Side-chain swaps in a nanobody against a Conchiformibius HAD family hydrolase

This site on a HAD family hydrolase from Conchiformibius mixes aliphatic and aromatic side chains with aspartates and exposed backbone. A binder has to cover the greasy parts while leaving each polar group either a hydrogen-bond partner or access to water. The binder here is a nanobody, and residues are numbered sequentially along each chain shown, without an antibody numbering scheme. Every structure and every effect on binding below is computed by a predictive model, not measured.

Target sequence: MIIFLDFDGVLHPNLALRQGSRLWQQLPVFTTFLSQKEWADCAVVVSSSWRIGRDLAQLQTVFPPDLRPRIIGTTPILHTHNRTRGSRQREIECWLRDFAYPADAWLALDDTAWYFDEHCPHLFLCNGQTGLIHADLPRLHAQLHTLSAKPLP

Starting nanobody: QVQLQESGGGLVQAGGSLKLSCTASGLISSINSMGWFRQIARKKREFVASILTSTGSTNYLDSVKGRFIISRDDAKNTLYLQMNSLKPEDTAVYYCAATQYGVLLPSEKFYSYWGQGTQVTVSS

Predicted structure:
């Protein structure tokens, strides 16, 4: 299972970014989830605009040291300033092809539905005003189990 | 720098068993996952099995599940592949691989360190 992780509106509310304060306030919710034994096989690929101009080692410093090996890469940069409908999903799909990963065994954590195809079954849509909250976790677990149980072709 | 050395390959009759070993040396504290790949003549190298060093979680190629067992001895920095119920189609050069990433994924693109390979030949 791969999680394609956005930062803004997921690991902190979008307002925190604008004010330049309390970045990463929702990171503990994500790292608590990721540290569960059930998800020990889960890897993370950064899909955030934070990947632009930063290498993987720089992005890993956002996370606690024991989780940094779980942050395994970034999606390709296909659009820098002119996002189109579904543009982040196309970047994710490019990564999946490049690494020959099964098309069904992934989930995106993101706050922006426009960057994905309408009704994308792989999208967990966060509320960008809160980021990922503890109350989201039961629904996140349920969606991950559904995606993990799908038969491979 | 990480160096990997395989051993334990050879000739075996169909239905037999072999145990491969891979000893890691050098900057081994940077390794977070290890695996076995194999190359059948004239084919791409294919994933066989992997293990996370932190949890011991494993992943296997479907055709080897229940026949092959990946394991690790942390004290000896040695990776093993116990191969049981061997078939002629298991004939290949087997490679040990290691990566700094905590991944069980079947893509060789994640693996930065490779051994030189050991031949396994299964006679019909």
């Amino acid at each position: 299972m791969i999680i394609f992780l956005d930062f803004d509106g997921v690991l902190h509310p979008n307002l925190a970014l604008r004010q330049g304060s309390r970045l990463w306030q929702q990171l503990p919710v994500f790292t608590t989830f990721l540290s569960q034994k059930e998800w020990a096989d889960c890897a993370v690929v950064v899909s955030s605009s934070w990947r632009i101009g930063r290498d993987l080692a720089q992005l890993q410093t956002v996370f606690p040291p024991d989780l940094r090996p779980r942050i395994i890469g970034t999606t390709p940069i296909l659009h820098t300033h002119n996002r189109t409908r579904g543009s982040r999903q196309r970047e994710i799909e490019c990564w999946l092809r490049d690494f020959a990963y099964p098309a069904d065994a992934w989930l995106a954590l993101d706050d922006t539905a426009w960057y994905f195809d309408e009704h994308c079954p792989h999208l967990f849509l966060c509320n960008g005003q809160t980021g990922l909250i503890h109350a989201d976790l039961p629904r996140l677990h349920a969606q991950l189990h559904t995606l993990s149980a799908k038969p491979l072709p | 720098q990480v160096q990997l050395q395989e051993s334990g390959g050879g000739l075996v009759q169909a239905g037999g068993s072999l145990k491969l070993s891979c000893t890691a040396s050098g900057l081994i504290s940077s390794i977070n996952s290890m695996g076995w790949f194999r190359q059948i003549a004239r084919k791409k190298r294919e994933f066989v099995a992997s293990i996370l060093t932190s949890t011991g979680s494993t992943n296997y190629l479907d055709s080897v599940k229940g026949r092959f067992i990946i394991s690790r001895d942390d004290a000896k920095n040695t990776l093993y592949l116990q191969m049981n119920s061997l078939k002629p189609e298991d004939t290949a050069v087997y490679y040990c691989a290691a990566t700094q990433y905590g991944v069980l994924l079947p893509s060789e693109k994640f693996y930065s360190y490779w051994g030189q390979g050991t031949q396994v030949t299964v006679s019909s």

The starting interface is mostly CDR3. Binder Tyr101, Val103 and Phe110 gather around target Ile72, and binder Gly102 makes a backbone-to-backbone hydrogen bond with target Pro69. Both chains have a Tyr101. Each trial applies swaps to the parent sequence, meaning the best nanobody so far, and is judged against it.

1. Tyr101Met/Phe110Pro. Binder Tyr101 rests on target Leu56 and Ile72, and Phe110 on target Ile72, Trp95 and Phe99. Predicted affinity decreases sharply, and the parent sequence stays. The model finds no reliable placement for the variant. Losing two rings probably strips away much of the hydrophobic contact, and proline may also distort the loop.

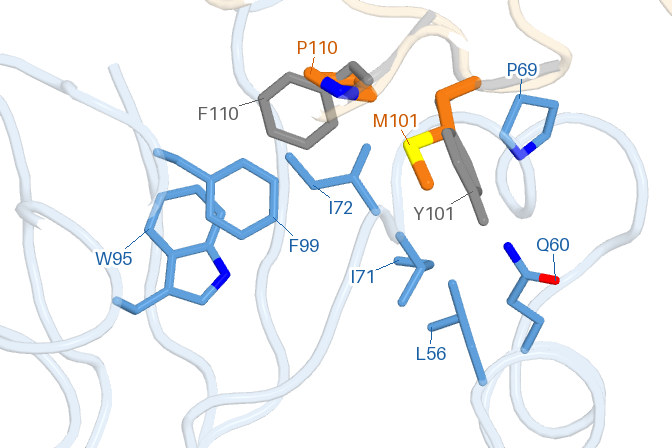
Tyr101Met/Phe110Pro near target Leu56, Ile72, Trp95 and Phe99, with old side chains gray, new ones orange and target residues blue. These views use one predicted model apiece and draw its polar contacts as dashes; the text goes by what most predictions agree on, which may be fewer bonds.

2. Gln100Phe/Gly102Trp/Leu105His/Ser107Trp. Binder Gln100 grazes target Pro69, the hydrogen-bond partner of Gly102. Leu105 lies against target Ile2 and Tyr101, and Ser107 against target Phe99. The variant scores far below the parent sequence, with no dependable pose. So much added bulk may crowd the loop off the surface, though no single swap can be blamed.

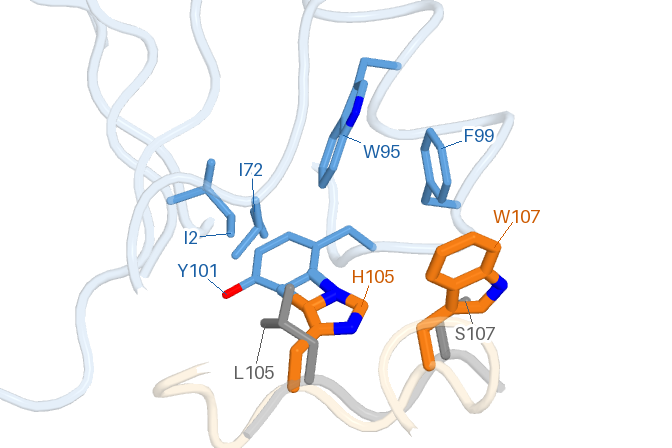
Leu105His and Ser107Trp beside target Ile2, Phe99 and Tyr101.

3. Val103Tyr/Phe110Tyr. Both original binder residues touch target Ile72, and Phe110 also meets target Trp95 and Phe99. By the model, this pair is much less likely to bind. Its contacts are uncertain, but bringing hydroxyl groups and extra volume to a nonpolar patch is a plausible cost.

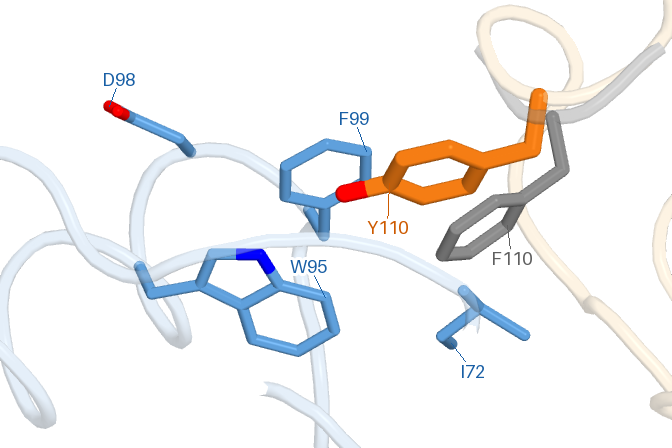
Phe110Tyr, with the variant laid onto the parent's pose, near target Ile72, Trp95, Asp98 and Phe99.

4. Leu104Met/Phe110Trp. Binder Leu104 only brushes target Asp41, whereas Phe110 sits among target Ile72, Trp95 and Phe99. The variant is predicted to bind more weakly and cannot be placed with confidence. The larger indole may fit poorly where a phenyl ring sat, although the methionine could contribute.

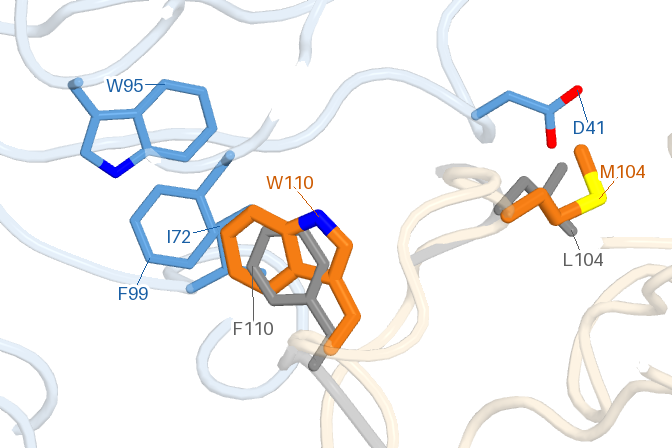
Leu104Met/Phe110Trp with target Asp41, Ile72, Trp95 and Phe99.

5. Phe110Tyr. This time the binder ring against target Ile72, Trp95 and Phe99 changes alone. Predicted affinity decreases, and no reliable pose emerges. The only addition is a hydroxyl, which likely crowds the patch or loses water without gaining a partner. The steeper fall in trial 3 suggests that Val103Tyr does further harm there.

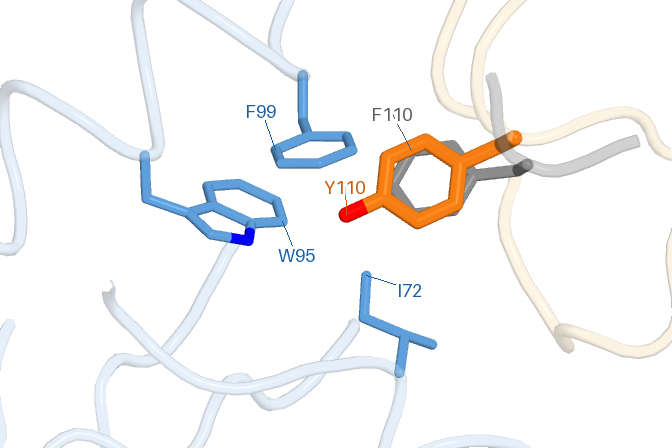
Phe110Tyr among target Ile72, Trp95 and Phe99.

6. Ser107Asn. The binder's serine lies against target Phe99. Predicted affinity increases, and the variant becomes the parent sequence. Asn107 keeps that contact and adds a hydrogen bond to the backbone of target Asp98, probably because its amide reaches farther than a hydroxyl. This seems to outweigh two lost contacts, binder Leu105 with target Tyr101 and the packing of binder Lys109 against target Asp98.

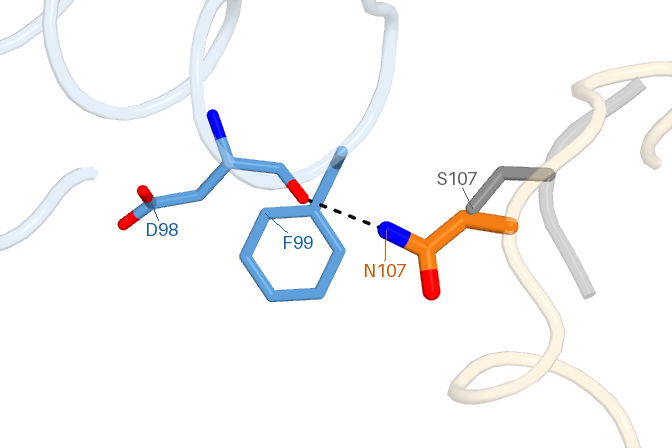
Ser107Asn next to target Asp98 and Phe99.

7. Asn32Thr/Ser57Asp/Tyr101His/Asn107Asp. In the binder, CDR1 Asn32 touches target Pro69, and CDR2 Ser57 hydrogen-bonds to target Asp41. Binder Tyr101 covers target Leu56 and Ile72, while Asn107 engages target Asp98 and Phe99. The result scores far below the parent sequence and has no settled placement. New carboxylates near target aspartates may be repelled, and histidine offers less hydrophobic surface.

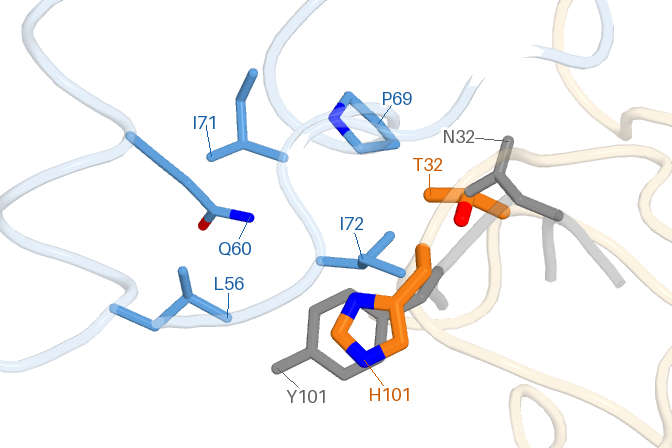
Tyr101His and Asn32Thr near target Leu56, Pro69 and Ile72.

8. Leu105Ile. The binder's leucine contacts target Ile2. The isomer is predicted to bind more weakly and is dropped. Ile105 touches both Ile2 and Tyr101 of the target, but binder Asn107 loses its bond to the target Asp98 backbone. A small shift in the loop may cost more than the extra packing returns.

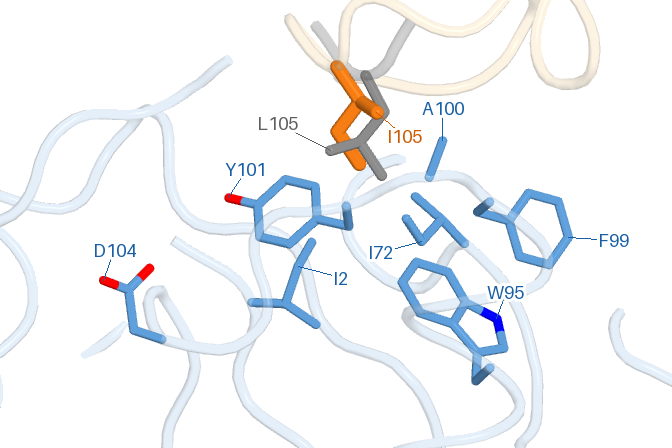
Leu105Ile with target Ile2, Ile72, Phe99 and Tyr101.

9. Asn32Tyr/Tyr101Phe/Pro106Arg/Lys109Arg. Binder Asn32 meets target Pro69, binder Tyr101 covers target Leu56 and Ile72, Pro106 skims target Tyr101, and Lys109 leans on target Phe99. The combination is predicted to bind more tightly, and all four swaps carry forward. Tyr32, Phe101 and Arg109 keep their predecessors' partners, while Arg106 has no steady contact. Arg109 also takes over from Asn107 in bonding to the target Asp98 backbone. Binder Val103 moves from target Ile72 to Ala43, and Leu105 leaves target Ile2. Better nonpolar coverage or arginine's hydrogen bond could explain the gain, but neither is isolated.

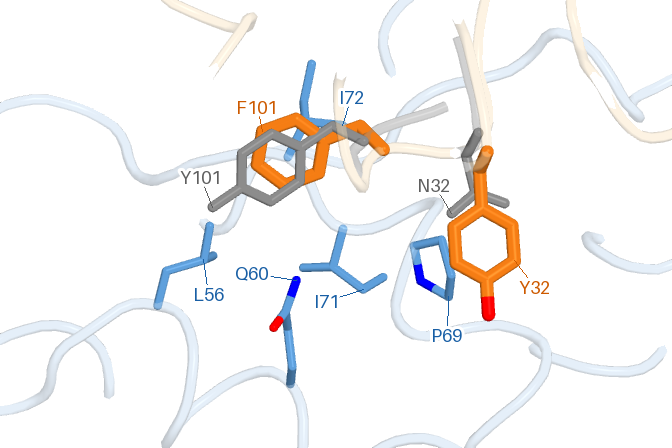
Tyr101Phe and Asn32Tyr beside target Leu56, Pro69 and Ile72.

10. Ser33Ala/Phe101Tyr/Val103Ile/Leu105Gly. Binder Ser33 has no steady partner, Phe101 covers target Leu56 and Ile72, Val103 touches target Ala43, and Leu105 grazes target Ile72 and Tyr101. Predicted affinity decreases steeply, leaving no trustworthy pose. Earlier parents accommodate tyrosine at 101, so the larger Ile103 or a loop loosened by Gly105 may share responsibility.

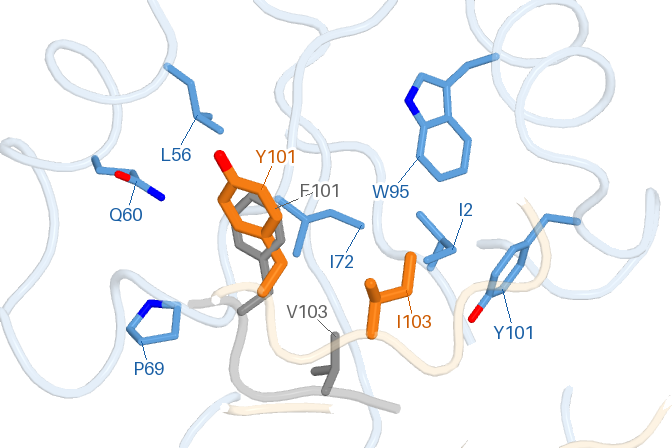
Val103Ile and Phe101Tyr near target Leu56, Pro69, Ile72 and Trp95.

11. Phe101His/Asn107Leu. Binder Phe101 spans target Leu56 and Ile72, and Asn107 now rests on target Phe99 and bonds to its backbone. The model finds this variant far less likely to bind. His101 retains only target Ile72, and Leu107 contacts target Tyr101 in place of Phe99, without the hydrogen bond. The chemistry appears reversed, with a polar ring on a greasy patch and a hydrocarbon where an amide served.

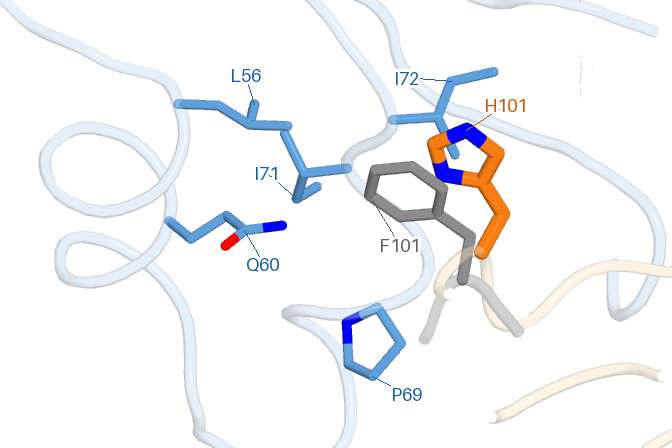
Phe101His with target Leu56, Pro69 and Ile72.

12. Asn107Asp. The binder's amide, which touches target Phe99 and bonds to its backbone, becomes a carboxylate of similar shape. The variant scores below the parent sequence. Asp107 keeps the packing but loses the hydrogen bond, and a new salt bridge from binder Arg109 to target Asp98 does not compensate. This suggests that position 107 benefits from a side-chain hydrogen-bond donor, which aspartate lacks.

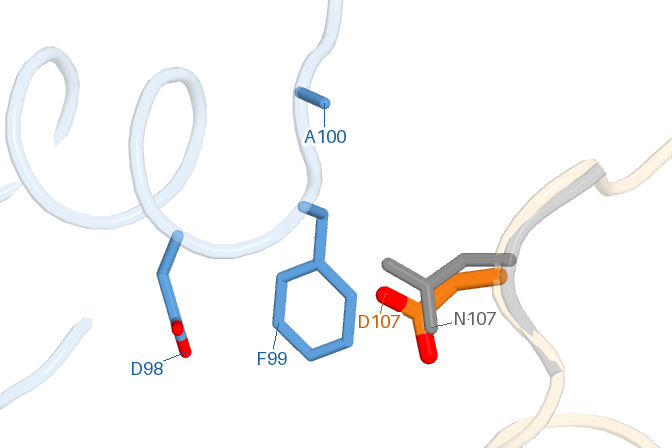
Asn107Asp beside target Asp98, Phe99 and Ala100.

13. Phe101Trp/Arg109Gly. Binder Phe101 lies on target Leu56 and Ile72, while Arg109 contacts target Phe99 and bonds to the Asp98 backbone. Much weaker binding is predicted, with no clear docking arrangement. Tryptophan may be too large, and glycine removes the arginine's packing, but the two effects cannot be separated.

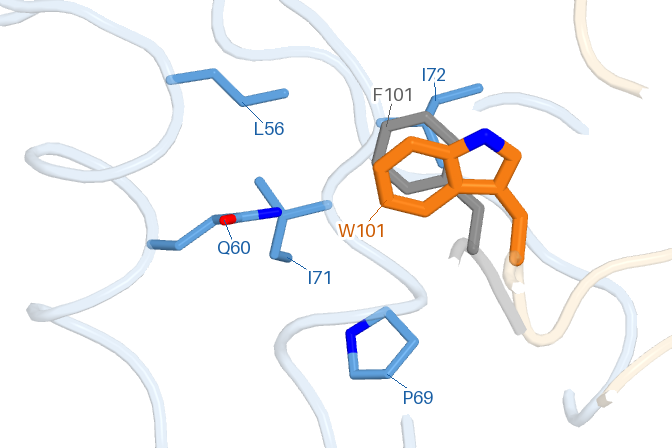
Phe101Trp near target Leu56, Gln60 and Ile72.

14. Tyr32Ser/Phe101Ile/Leu105Asp/Arg109Ile. Binder Tyr32 covers target Pro69, Phe101 covers target Leu56 and Ile72, Leu105 brushes target Ile72 and Tyr101, and Arg109 engages target Asp98 and Phe99. Predicted affinity decreases greatly, and the pose is uncertain. Removing two rings and a hydrogen-bond donor while putting a charge near nonpolar residues probably undermines several contacts at once.

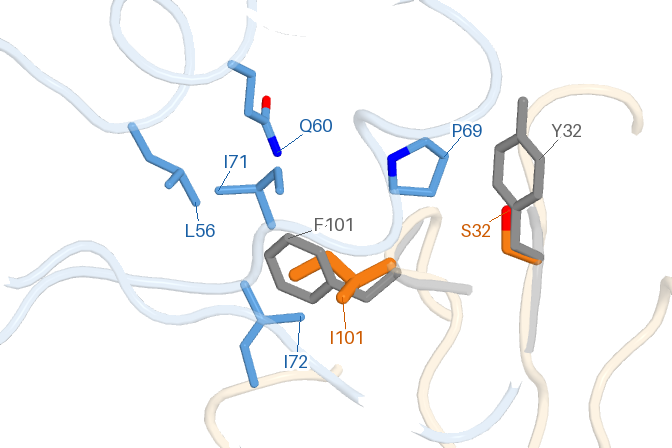
Phe101Ile and Tyr32Ser, with the variant laid onto the parent's pose, near target Leu56, Pro69 and Ile72.

15. Ser33Gly/Leu105Val. Binder Ser33 has no persistent target contact, and Leu105 only skims target Ile72 and Tyr101. The variant scores above the parent sequence and replaces it. Neither new residue touches the target steadily, so their contacts do not explain the gain. An indirect effect on loop shape is possible.

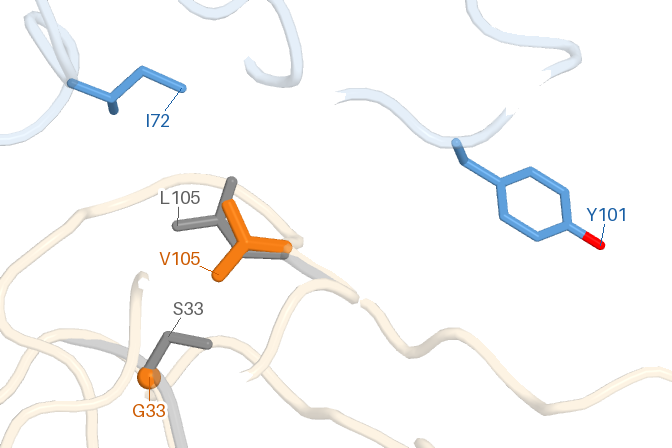
Ser33Gly/Leu105Val with target Ile72 and Tyr101.

The best design overall comes from trial 15 and carries Asn32Tyr/Ser33Gly/Tyr101Phe/Leu105Val/Pro106Arg/Ser107Asn/Lys109Arg. It is predicted to bind far more tightly than the starting nanobody, and its interface is modelled with confidence.

Final nanobody: QVQLQESGGGLVQAGGSLKLSCTASGLISSIYGMGWFRQIARKKREFVASILTSTGSTNYLDSVKGRFIISRDDAKNTLYLQMNSLKPEDTAVYYCAATQFGVLVRNERFYSYWGQGTQVTVSS

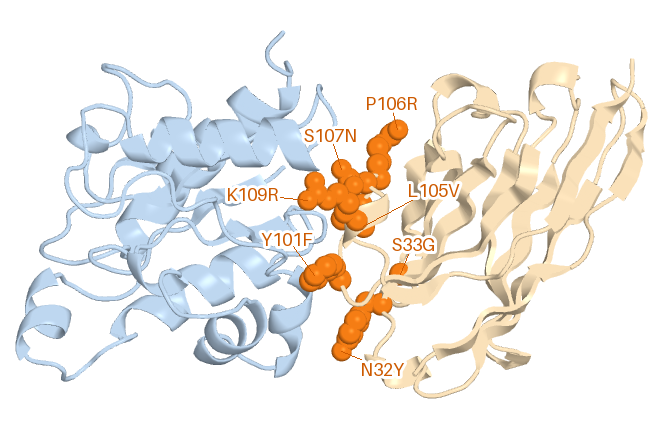
The whole final complex, with the target pale blue, the binder pale orange and side chains that differ from the start as orange spheres.

For this target, the predictions favor plain phenyl rings at binder positions 101 and 110, the first on target Leu56 and Ile72, the second on target Ile72, Trp95 and Phe99. The evidence is clearest at 110, where one added hydroxyl lowers predicted affinity, whereas 101 only ever changes alongside other positions. They also favor a neutral amide at binder 107, able to bond to the target backbone at Asp98 or Phe99.

Around this core, the best model keeps binder Gly102 bonded to the backbone of target Pro69, with Tyr32 against that same proline. The binder's compact Val103 fits against target Ala43 and Arg70, Arg106 lies on target Tyr101, and Arg109 on target Phe99. The predictions disfavor aspartate at binder 107 and isoleucine at 105, even though each brings a new contact. Less certainly, since these swaps come in groups, they disfavor bulky residues at 102 and 103, and larger, more polar or nonaromatic replacements for the two phenyl rings.